# Reading a nanobody interface with a GRAM domain protein

The target is a GRAM domain-containing protein from Nocardia, possibly just one domain of it.

Target sequence: MGLWIGSPELDASEKVIWQQLANRTQGGRAVGGRLYLTGARLLFVPNHLDALTGGKRWEVSLGQVRAVGRQSPDGGLFSGGLRTRLLIETDTGTELFVIGQLDEVIEILETAVPL

Starting nanobody: QVQLVESGGGLVQAGGSLRLSCAASGRIFGFEIMGWYRQAPGKQRELVAAITFNGRTTYGDFVKGRFTISRGNAKNTVYLQMNSLSVEDTAVYYCAASHIVRGSRGTYDESDFQYWGQGTQVTVSS

A model of the two together, with the target as the first chain:
């Protein structure tokens, strides 16, 4: 459960509402890790091996999320582009994740991010 | 450049059937959503049916089980089997598609679709 060093590093009063394994598209690669939803933000924390090889943490405050949805495959062999991906649009750009139970995930995230 | 091309429209007697087809060019991986809208003269364009990449379907209320949407193996082709047609089904039928779907609602307005076909006329005679 807490088996890897990339724990989310939450604020003292911050609580994880939901979390799930995901692969984040980072350039031409997919970075394995875990996506966390808290009362304040979405966080992606790479697994240990991906972090050592340049996989990066990512976060966005919930107020900066513009849309949650999905994107069909685009053919990227190593980026996760052979799968339908979770799409998160933010003020600073679009993030893509390969993640299971995508319909349920979108419902959870939409409830947490009132637009 | 993506193009959607409809076929299968035409004239049919009430109670009859038609099968509409729509094929996309320029994309080899398929769309997150494909669907059919229709517009009768003097009316607003309305959703007939939509199908997601995963095969989940949505139908307009007026369909009442008479129409079936399906997709081709490559997921860049969509079909609409229309049975038990009535005069009220007379309209131009448009194919629509998008690589992206926002939200989880299962209902889709026209702004959710990136690409549109030119339409095919369906006319049901009594």
């Amino acid at each position: 459960m807490g088996l890897w060093i990339g724990s989310p590093e939450l604020d003292a009063s911050e609580k994880v509402i939901w979390q799930q394994l995901a692969n984040r598209t980072q350039g031409g690669r997919a970075v394995g890790g875990r996506l966390y939803l808290t009362g304040a933000r979405l966080l992606f924390v790479p697994n240990h091996l991906d972090a050592l090889t340049g996989g990066k943490r990512w976060e966005v405050s919930l107020g900066q999320v513009r849309a949650v949805g999905r994107q069909s495959p685009d053919g990227g062999l190593f980026s996760g582009g052979l799968r339908t991906r979770l799409l998160i649009e933010t003020d600073t750009g679009t993030e893509l994740f390969v993640i299971g139970q995508l319909d349920e995930v979108i419902e959870i995230l939409e409830t947490a991010v009132p637009l | 450049q993506v193009q959607l091309v409809e076929s299968g429209g035409g004239l049919v007697q009430a109670g009859g059937s038609l099968r509409l087809s729509c094929a996309a060019s320029g994309r080899i991986f398929g769309f997150e959503i494909m669907g059919w809208y229709r517009q009768a003269p003097g009316k607003q364009r309305e959703l007939v049916a939509a199908i997601t990449f995963n095969g989940r379907t949505t139908y307009g209320d007026f369909v009442k089980g008479r129409f079936t949407i399906s997709r081709g193996n490559a997921k860049n082709t969509v079909y609409l089997q229309m049975n038990s047609l009535s005069v009220e089904d007379t309209a131009v039928y448009y194919c629509a598609a998008s690589h992206i779907v926002r939200g989880s609602r299962g209902t889709y307005d026209e702004s959710d679709f990136q690409y549109w076909g030119q339409g095919t006329q369906v006319t049901v005679s009594s």

The site centers on a target strand (Arg66 to Gln71) and the following loop (Ser72 to Gly75). Nearby lie Leu87, Glu89 and an acidic helix bearing Asp103, Ile106, Glu107 and Glu110. The binder's CDR3 runs along the strand, while CDR1 meets the loop. Numbering is sequential along each chain.

All structures and outcomes here come from computation, not laboratory measurement. Each variant is made from, and compared with, the best design so far.

## F31L/I100V

Binder Phe31 grazes target Ser72, and binder Ile100 rests against target Gln71 and Leu87. What happens when both shrink?

Predicted binding is far weaker, and the starting design stays. No reliable pose emerges, so lost packing at position 100 is only one possible cause.

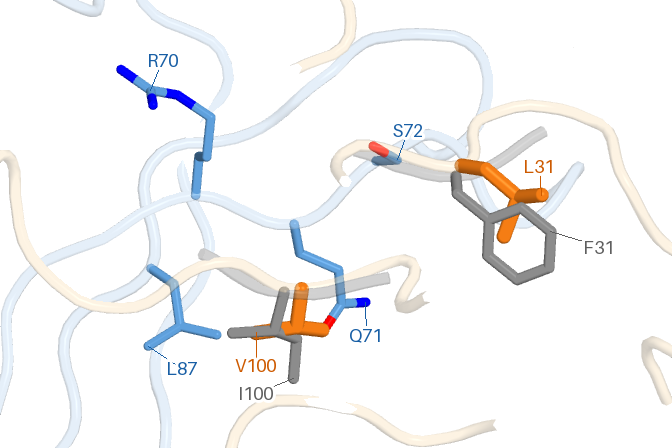
I100V and F31L near target Arg70, Gln71, Ser72 and Leu87, with old side chains gray, new ones orange and target residues blue. Each close-up shows one of several predicted models, with close polar atoms joined by dashes; the text follows the consensus of the predictions, so the two can differ.

## F29G/E32A

Binder Phe29 covers target Pro73, Asp74 and Gly75. Binder Glu32 forms a salt bridge with target Arg70 and a hydrogen bond with Thr84. Can these side chains be trimmed away?

The predicted effect is strongly negative. The binder cannot be placed with confidence, plausibly because CDR1 loses both an aromatic surface and a charge pair.

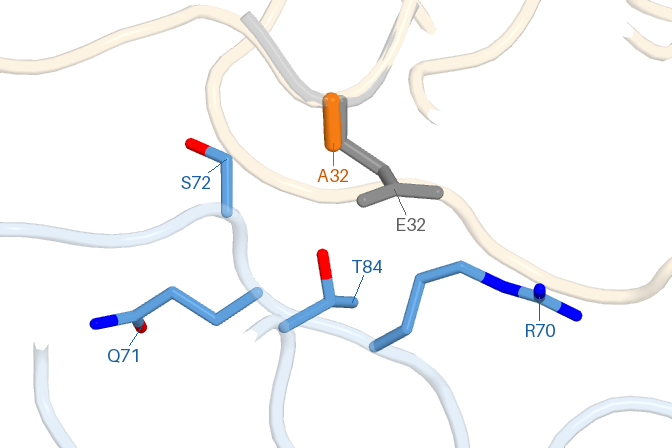
E32A laid onto the earlier pose, near target Arg70, Gln71, Ser72 and Thr84.

## G103K/S104V

Binder Gly103 pairs its backbone with target Val68. Binder Ser104 touches target Ile106 and Glu107 and hydrogen-bonds to Glu110. How do lysine and valine fare?

They give weaker predicted binding and an uncertain pose. Valine lacks serine's hydroxyl, but neither change can be blamed separately.

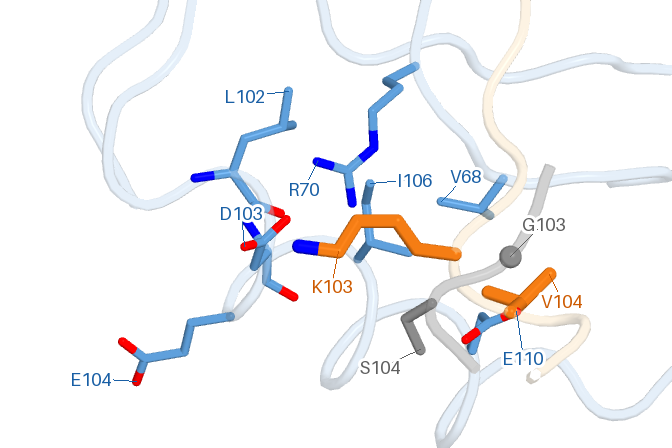
S104V and G103K laid onto the earlier pose, near target Val68, Arg70, Ile106 and Glu110.

## E32G/S104Q

In the binder, Glu32 pairs with target Arg70, and Ser104 bonds to target Glu110. What if the first loses its side chain and the second grows?

Binding is predicted to be much weaker. Losing the salt bridge is a reasonable suspect, though there is no dependable structure to check.

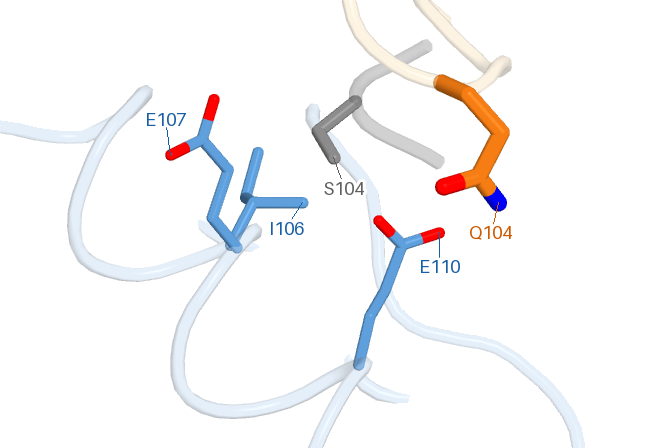
S104Q laid onto the earlier pose, near target Ile106, Glu107 and Glu110.

## F29M/S104G

Binder Phe29 lies on the target loop, and binder Ser104 on the helix. What do methionine and glycine do there?

The result is a large negative predicted effect, with no settled pose. Flexible methionine may substitute poorly for a flat ring, and glycine may loosen CDR3.

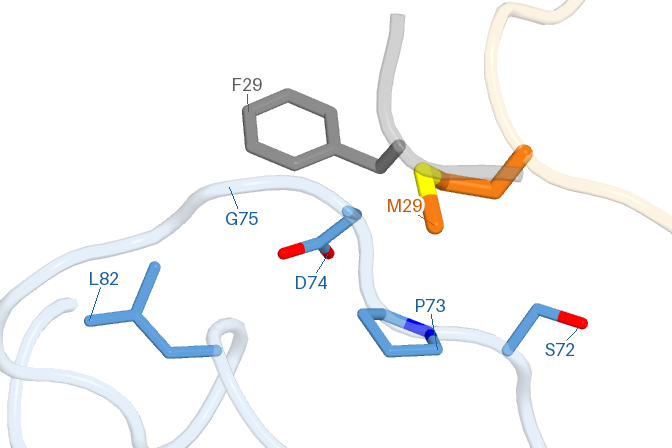
F29M near target Ser72, Pro73, Asp74 and Gly75.

## R102S/G103M

Binder Arg102 touches target Ala67 and forms a salt bridge with Glu89, while binder Gly103 bonds to the target's Val68 backbone. What follows from replacing both?

Predicted binding weakens sharply, and the pose is unresolved. Serine cannot supply a positive charge to target Glu89, which may contribute.

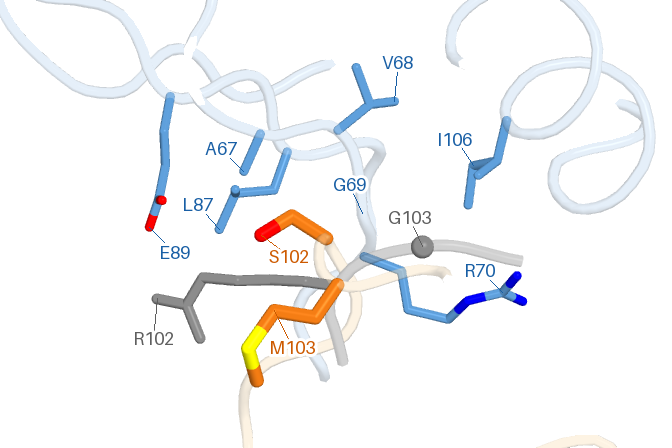
G103M and R102S laid onto the earlier pose, near target Ala67, Val68 and Glu89.

## F29L/G103K

Binder Phe29 contacts target Pro73 through Gly75, and binder Gly103 meets target Val68. Do leucine and lysine suit these spots?

Together they make predicted binding far weaker, so the starting design remains the best so far. No trustworthy pose explains this, but hydrophobicity alone may be insufficient at position 29.

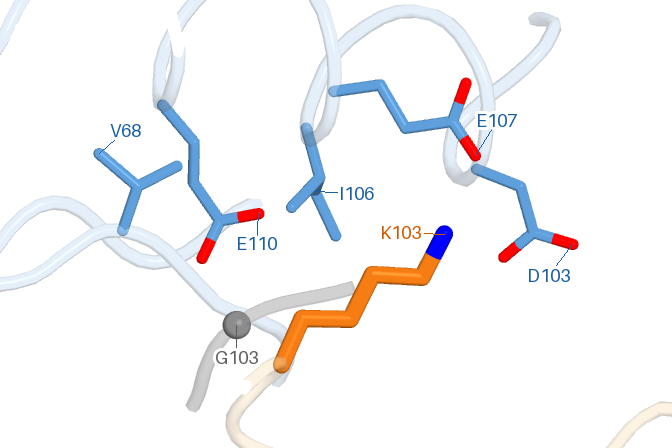
G103K laid onto the earlier pose, near target Val68, Asp103, Ile106 and Glu110.

## R56H

Arg56, in the binder's CDR2, forms a salt bridge with target Asp103. What does histidine do in its place?

Predicted binding is essentially unchanged, and the change is not kept. His56 makes no consistent target contact, suggesting that this salt bridge adds little, as is common for charge pairs exposed to water.

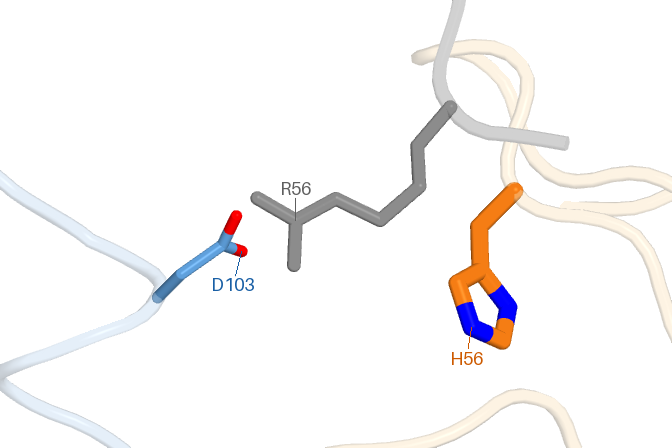
R56H near target Asp103.

## G103W/S104R

Binder Gly103 offers target Val68 only a backbone bond, and binder Ser104 sits against target Ile106, Glu107 and Glu110. What happens with two large side chains?

Predicted binding is stronger, and this becomes the best design so far. Trp103 keeps the backbone bond and lies against target Gly69, Arg70 and Ile106. Arg104 touches target Ala67 and pairs with Glu89. Elsewhere, binder Arg56 switches from target Asp103 to Glu110, and binder Ile100 leaves target Leu87.

The ring probably fills space between strand and helix while arginine complements an acid, though their contributions cannot be separated.

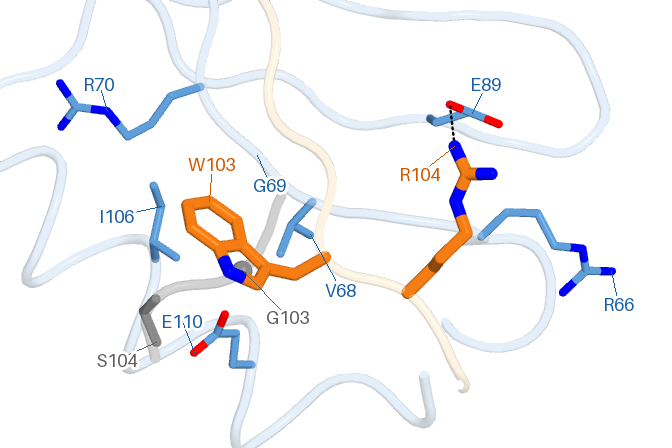
G103W and S104R near target Val68, Gly69, Arg70, Glu89 and Ile106.

## G30A

In this design, binder Gly30 only brushes target Ser72. Does an added methyl group matter?

Its predicted effect is negative, so glycine stays. Ala30 touches target Ser72 just as lightly, leaving the result unexplained by contacts. CDR1 may prefer a backbone shape that glycine adopts more easily.

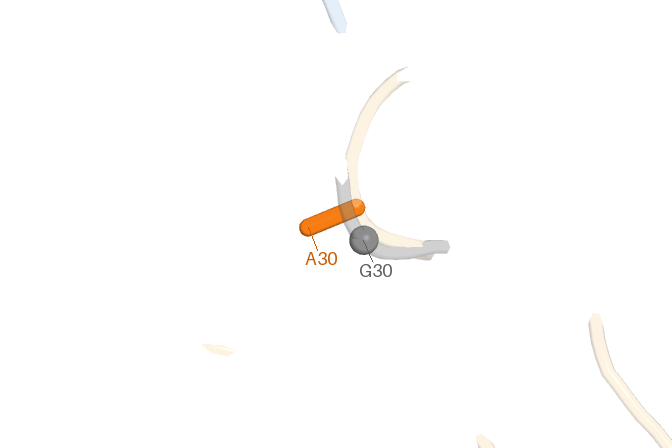
G30A, with no target residue close enough to draw.

## E32L/V101Y

Binder Glu32 and Val101 both engage target Arg70, the first through a salt bridge and the second through packing and a backbone bond. How do leucine and tyrosine compare?

Much weaker binding is predicted, without a credible pose. Leucine removes the complementary charge and tyrosine might crowd the strand, so either could be responsible.

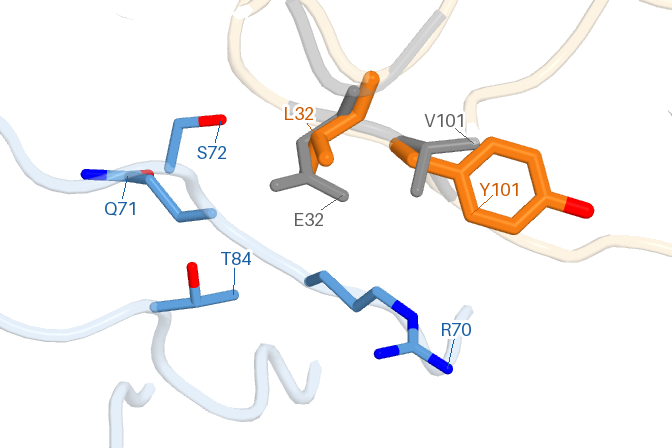
E32L and V101Y near target Arg70, Gln71, Ser72 and Thr84.

## H99T

Binder His99 leans on target Gln71 and bonds through its backbone to Ser72. What does the smaller threonine bring?

The predicted effect is positive, and the change is carried forward. Thr99 keeps the backbone bonds but leaves target Gln71, and binder Arg104 loses contact with target Ala67. These contacts do not explain the gain; perhaps beta-branched threonine favors the extended backbone used in strand pairing.

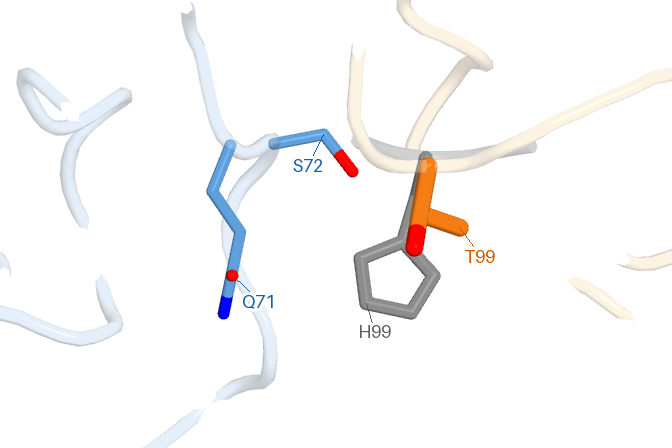
H99T near target Gln71 and Ser72.

## G30H/E32Q

The backbone of binder Gly30 now bonds to target Ser72, and binder Glu32 still pairs with target Arg70. What comes of histidine and glutamine here?

Predicted binding is weaker, and both changes are dropped. Each new residue adds a hydrogen bond to target Ser72, and His30 reaches target Pro73. However, the salt bridge disappears, as do binder Arg27's bonds to the target loop. The added contacts seem not to repay the loss of charge or of glycine's flexibility.

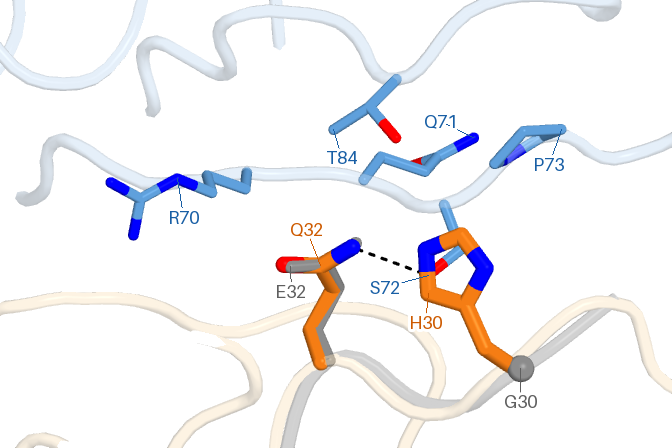
E32Q and G30H near target Arg70, Gln71, Ser72 and Pro73.

## R27I/F53S

Binder Arg27 hydrogen-bonds to target Ser72 and the Pro73 backbone, while binder Phe53 rests on target Arg70. What if the first turns nonpolar and the second polar?

Stronger predicted binding makes this the best design so far. Ile27 has no lasting target contact, but Ser53 hydrogen-bonds to target Arg70, which binder Asn54 now also touches. Binder Glu32 gains a bond to target Ser72. A small polar neighbor may suit Arg70 better than a ring, though neither change is tested alone.

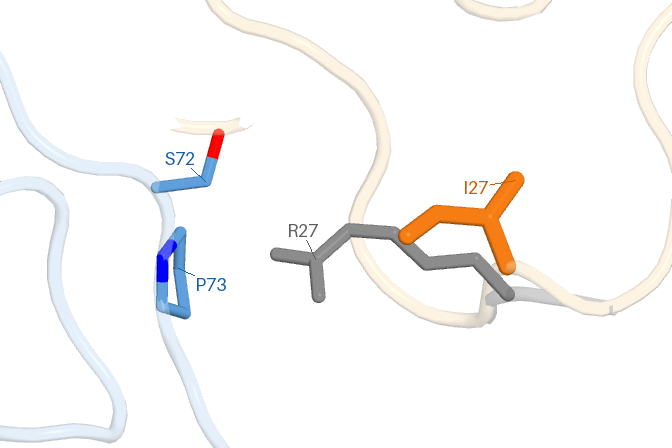
R27I near target Ser72 and Pro73.

## F29G/E32L

Binder Phe29 spans target Pro73 to Gly75, and binder Glu32 holds target Arg70 and Ser72. What do glycine and leucine do in this setting?

The predicted effect is strongly negative, and the variant is set aside. Gly29 merely skims target Ser72 and Pro73. Leu32 still lies against target Arg70, Gln71 and Ser72, but makes neither the salt bridge nor the hydrogen bond. The remaining packing apparently cannot offset these losses.

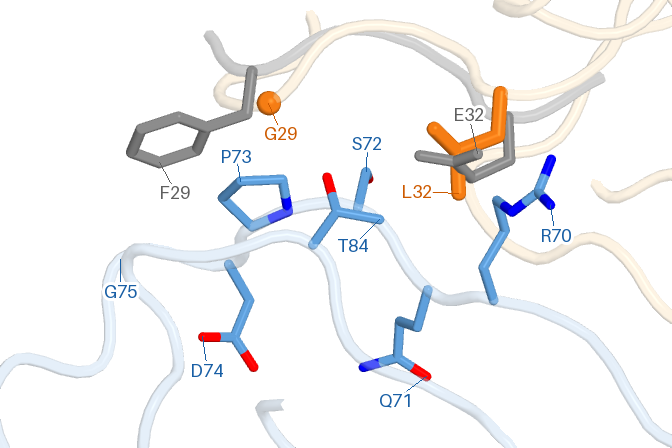
E32L and F29G near target Arg70 through Gly75.

## The overall best design

The best design carries R27I/F53S/H99T/G103W/S104R. Its modelled interface is confident, and its predicted binding is far stronger than the starting design's.

Final sequence: QVQLVESGGGLVQAGGSLRLSCAASGIIFGFEIMGWYRQAPGKQRELVAAITSNGRTTYGDFVKGRFTISRGNAKNTVYLQMNSLSVEDTAVYYCAASTIVRWRRGTYDESDFQYWGQGTQVTVSS

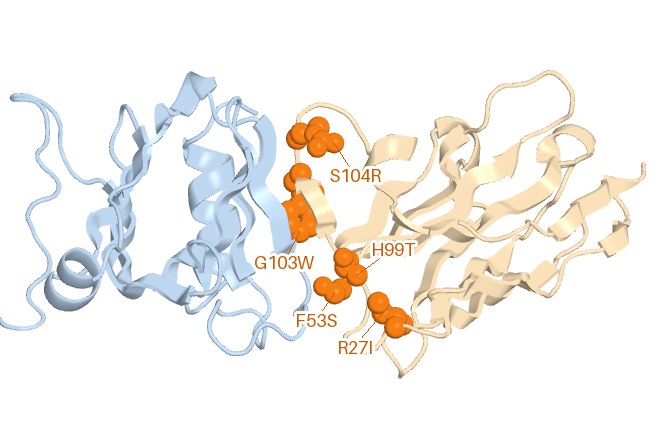
The final complex, with the target pale blue, the binder pale orange and side chains that differ from the start as orange spheres.

## What this target wants from a binder

The predictions favor a CDR3 whose backbone pairs with target Ser72, Arg70 and Val68 through binder positions 99, 101 and 103. Threonine is preferred to histidine at 99, and the best design retains Ile100 and Val101. Trp103 and Arg104 are favored together: the ring bridges strand and helix, while the arginine joins binder Arg102 at target Glu89.

In CDR1, the predictions favor an aromatic ring at 29 over the target loop, glycine at 30 and an acid at 32 facing target Arg70. Serine at 53, tested alongside Ile27, gives that arginine another polar partner. Binder position 56 appears tolerant, at least in the starting design.

They argue against replacing binder Gly30, and against giving up Phe29, Glu32 or Arg102, although those three are only changed in pairs with another position. Extra hydrogen bonds or nonpolar contacts should not be expected to make up for the salt bridge to target Arg70.